Designing a minibinder for the SirG C-terminal domain

How does a small protein cover a surface where greasy side chains sit among charged ones? Burying hydrocarbon is favorable, but a polar group stripped of water needs a new partner. The helices and loops at this site, on the C-terminal domain of glutathione S-transferase SirG from Leptosphaeria maculans, posed that problem for a 65-residue minibinder.

Target sequence: DLWERTQVNNWLTLHTAALGATGKYWLYFSAIHPEKIPAVIEKLANNIKVQYDILERRLSEKGQKYIALPDRPTIADVANLPFVTEELALKAGLRLGDWPNLQAWSEKMLARPSVQKALSQKFRPS

Starting binder: MIDFGGKSIRELVEKLEKEGFKVVFERYDEEKDEIVRALLISKETFSVIFIFATDDGGYDVIVHN

Here is the predicted structure of the unmutated complex.
Amino acid sequence: DLWERTQVNNWLTLHTAALGATGKYWLYFSAIHPEKIPAVIEKLANNIKVQYDILERRLSEKGQKYIALPDRPTIADVANLPFVTEELALKAGLRLGDWPNLQAWSEKMLARPSVQKALSQKFRPS
Amino acid sequence: MIDFGGKSIRELVEKLEKEGFKVVFERYDEEKDEIVRALLISKETFSVIFIFATDDGGYDVIVHN
């Protein structure tokens, strides 16, 4: 379906430019960088919060059970999941429960049967 | 190349640490006596790996390069 492919491409592209990018830099400065720079870490955590607001709004739409498509997960959902866990949110100073639809979505994604074949297409061992 | 052929999430995390990944968090399930979620990041490439137990008894791996 062209509409469905467009939705998936749009939300995946938004992730790579938004939560995926911000989340990776937050992880770098929080876990890797030799110096803890609180202002940078706080700014990046605030950016994560903004992205959670966007995802919460999307998942609050009537019948919108998943990020790109209303009733099934796609690669857009899979790409977001690592950055939307209670554990990561807490480390960023956020409580996932403040975004109830996003929290419910994350719990639903974590409870799913394995999708390892689809995920392995995205990993390129260097 | 990274080999994801471990039998458990704990074994995979150990392999990834040897390959230069740093553990950001692990979630331990005391009832199962197992690691059920882990997030790691590579110091060299900033690749992010998320591993989580699935309801069917296996696990999934999500990789961001």

All structures and outcomes here were computed rather than measured, with each effect judged by comparing predicted interfaces. Each variant was made from the best design so far, the working design.

Introducing T54A was predicted to leave binding intact. On the binder's third strand, alanine rested against target Pro113 as threonine had, suggesting that the hydroxyl was dispensable. Like every tie, it was not carried forward.

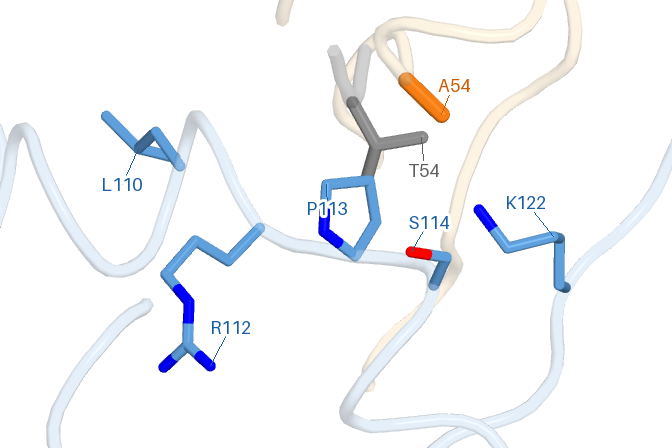
T54A near target Pro113 and Ser114, with the old side chain gray, the new one orange and target residues blue. Dashes in these pictures mark polar contacts in a single prediction; only those that persist from model to model count as bonds in the text.

Predicted affinity after F25L stood level with that of the working design. This first-strand position still met target Glu87, Leu88 and Lys91, so a smaller hydrophobic side chain apparently could replace the ring.

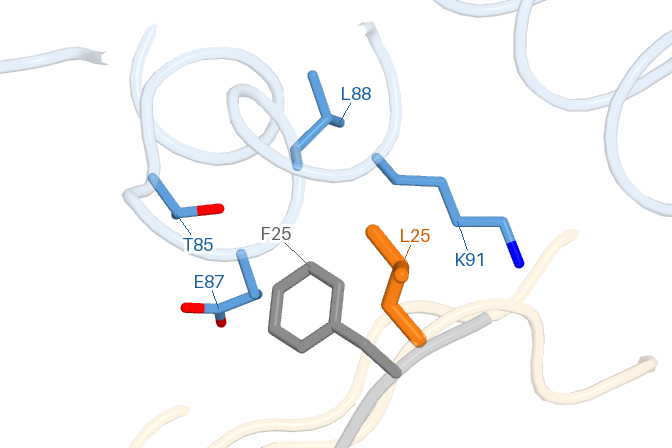
F25L beside target Glu87, Leu88 and Lys91.

For R27L/D60V/H64N, the prediction was no change in binding. Binder Leu27 lost arginine's salt bridge to target Glu87, and Val60 traded a hydrogen bond to target Ser114 for contact with Gln116 and Lys117. Binder Asn64 replaced histidine's packing with hydrogen bonds to target His15, Lys24 and the Ala79 backbone. Gains may have offset losses.

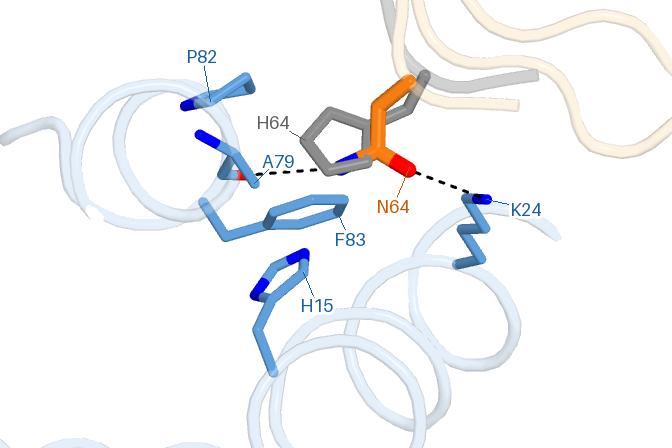
H64N among target His15, Lys24, Ala79 and Phe83.

With V63T, binding was expected to stay level. Neither side chain at this fourth-strand position made lasting contact with the target.

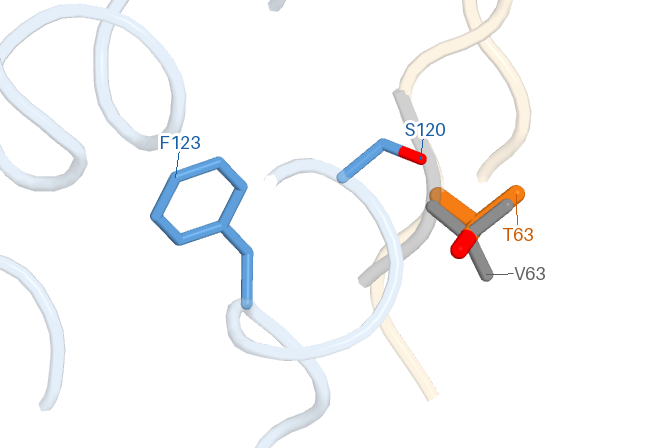
V63T with target Ser120 and Phe123.

I41L seemed not to matter for modelled binding. On the second strand, leucine kept contact with target Leu27 and exchanged Ile32 for Tyr28, one largely nonpolar neighbor for another.

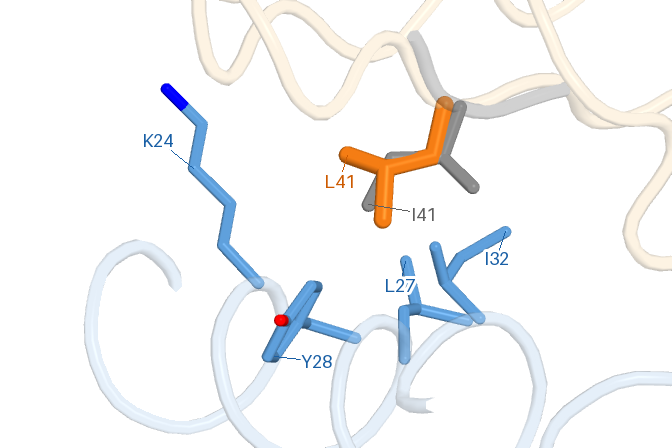
I41L near target Leu27, Tyr28 and Ile32.

Computed binding after D56R remained comparable. Arginine in this binder loop lay against target Pro113, which aspartate had only grazed, but its charge found no salt bridge.

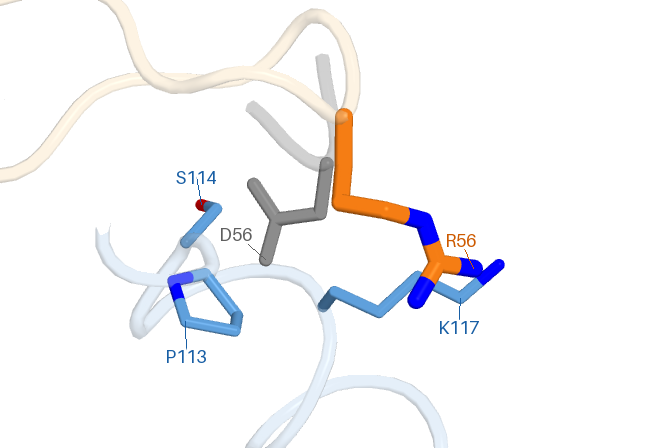
D56R near target Pro113, Ser114 and Lys117.

Introducing R27Q/R37E/F46H was predicted to preserve binding. Both binder arginines gave up salt bridges to target Glu87, although the new Gln27 hydrogen-bonded to it. Binder His46 kept a ring against target Tyr28. The salt bridges therefore looked replaceable, at least in this combination.

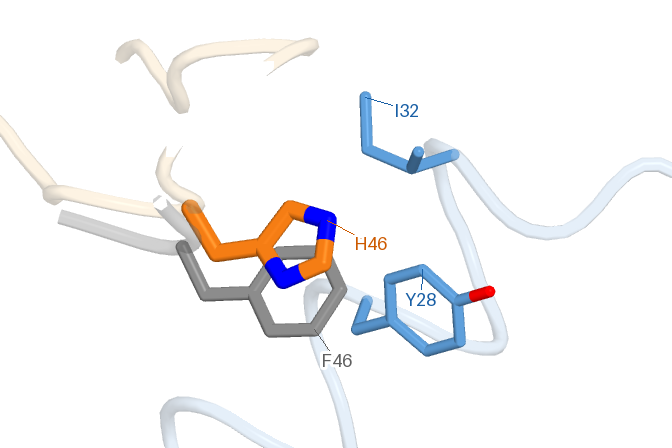
F46H beside target Tyr28 and Ile32.

Modelled affinity after F4T/K43F/A53Q matched that of the working design. Binder position 4 lost target Phe123, while Phe43, in another loop, reached target Tyr28 as well as Ile32. Binder position 53 still only brushed target Leu110. One aromatic contact may have compensated for another.

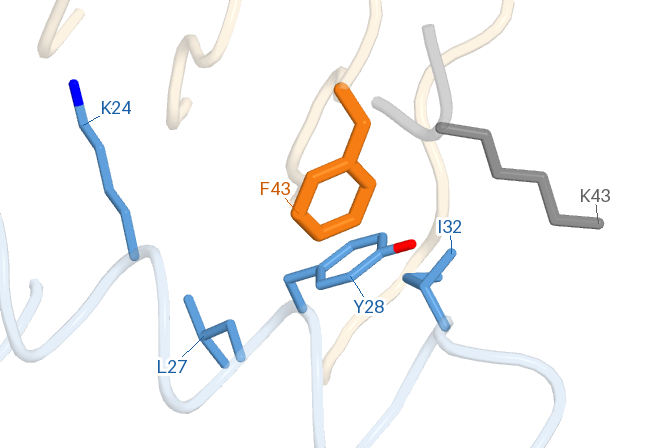
K43F near target Leu27, Tyr28 and Ile32.

Next came D60A, predicted to do nothing to binding. Shortening this fourth-strand side chain removed its hydrogen bond to target Ser114, which suggested that aspartate had offered little net benefit.

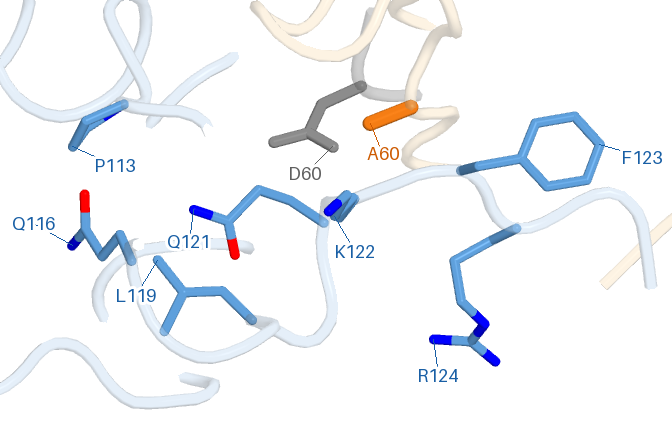
D60A with target Pro113, Gln116 and Leu119.

With D60N, binding was expected to increase, and this variant became the working design. Asparagine settled against target Val115 instead of hydrogen-bonding to Ser114. A neutral amide is cheaper to bury than a carboxylate, but alanine had also removed the charge without benefit, so the amide's shape or polarity probably mattered too.

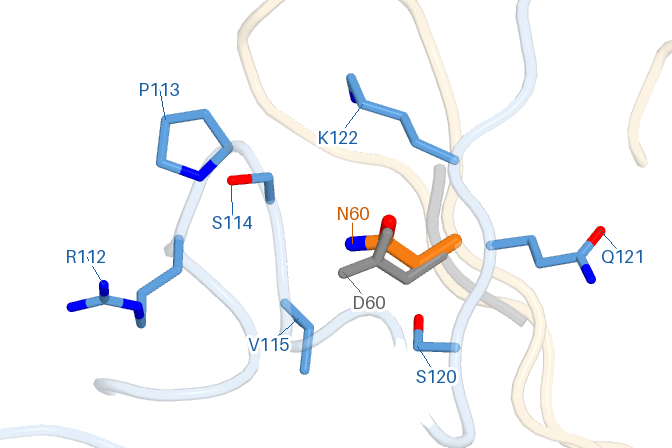
D60N beside target Pro113, Ser114 and Val115.

F25M/I62M/H64N seemed to hurt predicted binding badly and was dropped. Binder Met25 retained target Glu87 and Leu88, but on the fourth strand Met62 lost target Pro82. Binder His64 had touched target His15, Lys24, Ala79 and Phe83, hydrogen-bonding to the first two, whereas asparagine made only a hydrogen bond to the Ala79 backbone. A looser fourth strand was a plausible cause, though H64N had been tolerated in an earlier combination and no mutation was isolated.

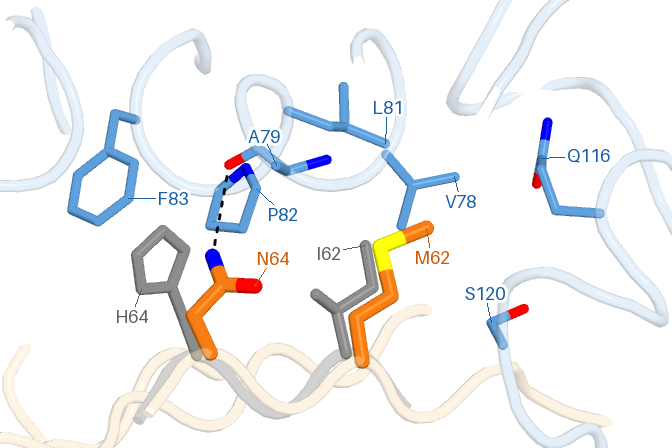
H64N and I62M near target Val78, Ala79, Leu81, Pro82 and Phe83.

Computed binding after F4M/F25Q/R27W deteriorated sharply, and the working design stayed. Previously, binder Phe4 had met target Phe123, Phe25 had covered target Glu87 and Leu88, and Arg27 had paired with that glutamate. The variant could not be placed reliably on the target, so there were no new contacts to explain the loss.

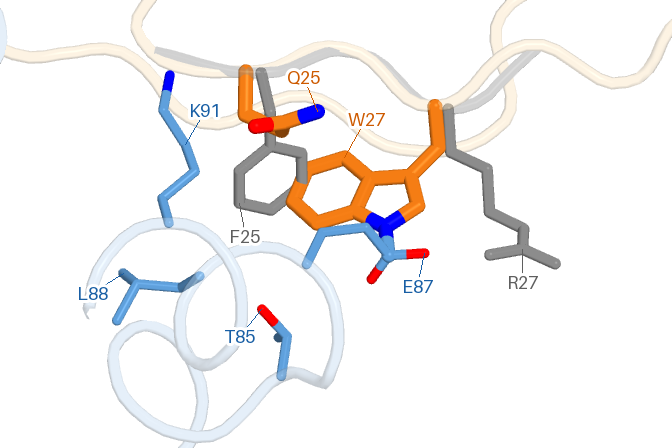
F25Q and R27W with target Glu87, Leu88 and Lys91.

Introducing K43S/G58S/N60D was predicted to lower binding, so it was set aside. Binder Ser43 scarcely reached target Ile32, where lysine had rested, and Ser58 only skimmed the target. Binder Asp60 regained its hydrogen bond to target Ser114, while His64 lost target Lys24. Undoing D60N probably contributed, though the other mutations could have too.

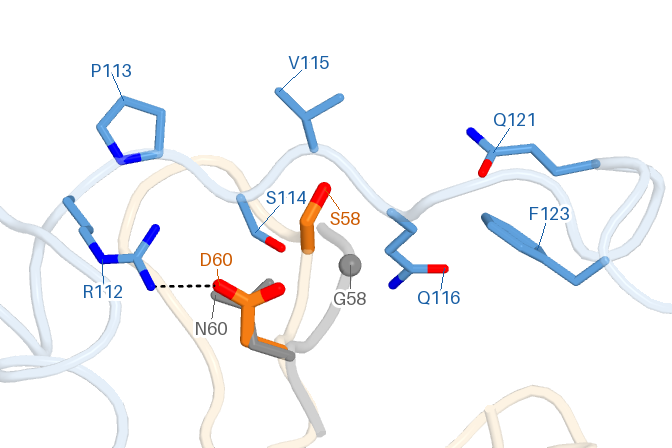
N60D and G58S near target Ser114, Val115 and Gln116.

Predicted affinity after N60V stood below that of the working design, so asparagine stayed. Valine touched target Pro113 and Lys117 instead of Val115, and the binder shifted on the target. A branched, nonpolar side chain seemed a poor substitute for the amide.

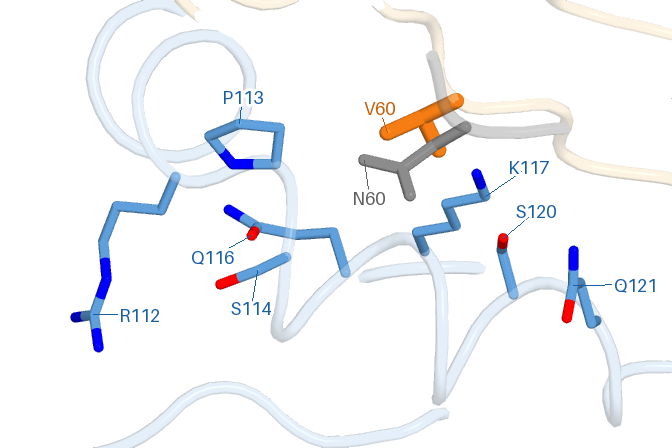
N60V near target Pro113, Ser114 and Lys117.

For F50Y/D55W/G58D, the prediction was reduced binding, and the variant was discarded. On the third strand, binder Tyr50 kept target Pro82, Thr85 and Leu110 but lost Leu81. Binder Trp55 made only glancing contacts, and Asp58 gained a hydrogen bond to target Ser114. A hydroxyl may have been costly in the mostly hydrophobic patch, but its effect was not separated from the others.

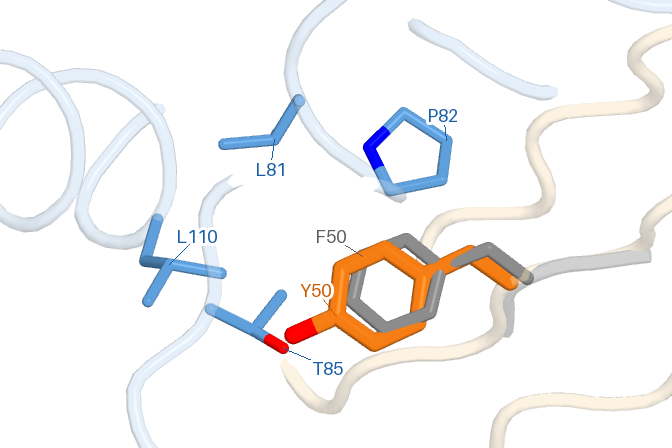
F50Y with target Leu81, Pro82, Thr85 and Leu110.

With V23K/F50L/D55P, binding was expected to increase, and all three mutations entered the working design. Binder Leu50 held target Leu81, Pro82 and Thr85 while giving up Leu110. Binder Pro55 lay against target Ala111, which aspartate had hardly reached, and position 23 still had no stable target contact. Binder Asn60 also gained a hydrogen bond to the target's Pro113 backbone. Leucine may have fitted better, or proline may have stiffened its loop, but neither could be credited alone.

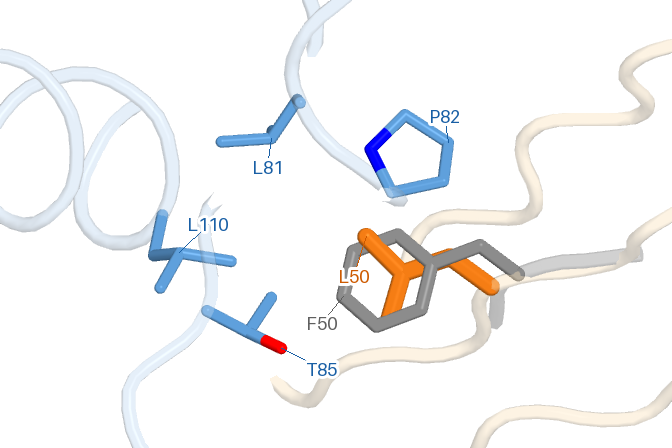
F50L with target Leu81, Pro82, Thr85 and Leu110.

N60V, tried on this new background, seemed to hurt modelled binding and was not kept. Binder Asn60 had been hydrogen-bonding to the backbone of target Arg112 and Pro113 and touching Ser114. Valine, whose side chain cannot form such bonds, met only target Gln116, supporting the inference that this target loop suited an amide.

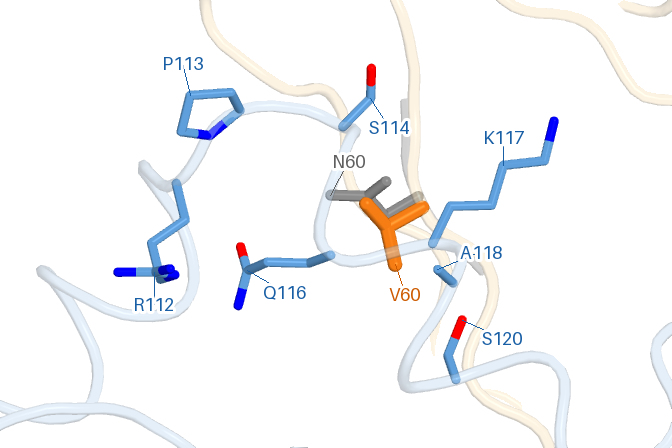
N60V near target Arg112, Pro113, Ser114 and Gln116.

The best design overall carried V23K/F50L/D55P/D60N. It had a confidently modelled interface and was predicted to bind far better than the starting binder.

Final binder: MIDFGGKSIRELVEKLEKEGFKKVFERYDEEKDEIVRALLISKETFSVILIFATPDGGYNVIVHN

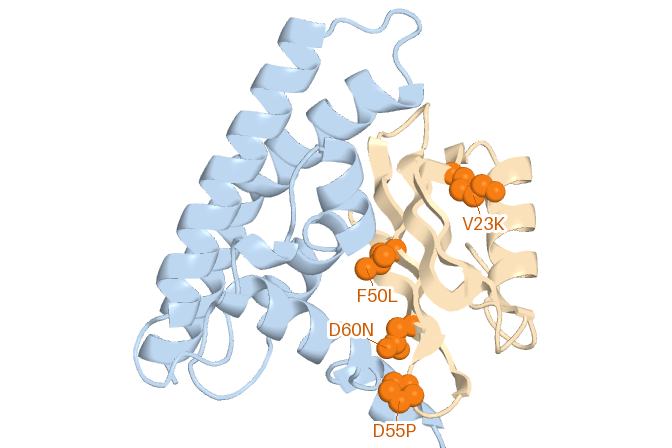
The final complex, with the target pale blue, the binder pale orange and the side chains changed by V23K/F50L/D55P/D60N as orange spheres.

The predictions favored a binder that laid hydrophobic strands across the target's helices. Binder Leu50, Phe52 and Ile62 covered the patch around target Leu81, while binder Val24, Leu39, Ile41 and Val48 surrounded target Leu27. Binder His64 combined packing with hydrogen bonds to target His15 and Lys24. The clearest single preference was for asparagine at binder position 60, a neutral amide able to bond to the target's loop backbone. Leu50 and Pro55 were favored as part of a set with Lys23.

Elsewhere the binder had latitude: phenylalanine or leucine served at 25, isoleucine or leucine at 41, and the salt bridges to target Glu87 appeared optional. The predictions argued against aspartate or valine in place of Asn60. More tentatively, because those mutations came in groups, they also argued against tyrosine at 50, glutamine at 25 alongside tryptophan at 27, and replacing Ile62 and His64 together.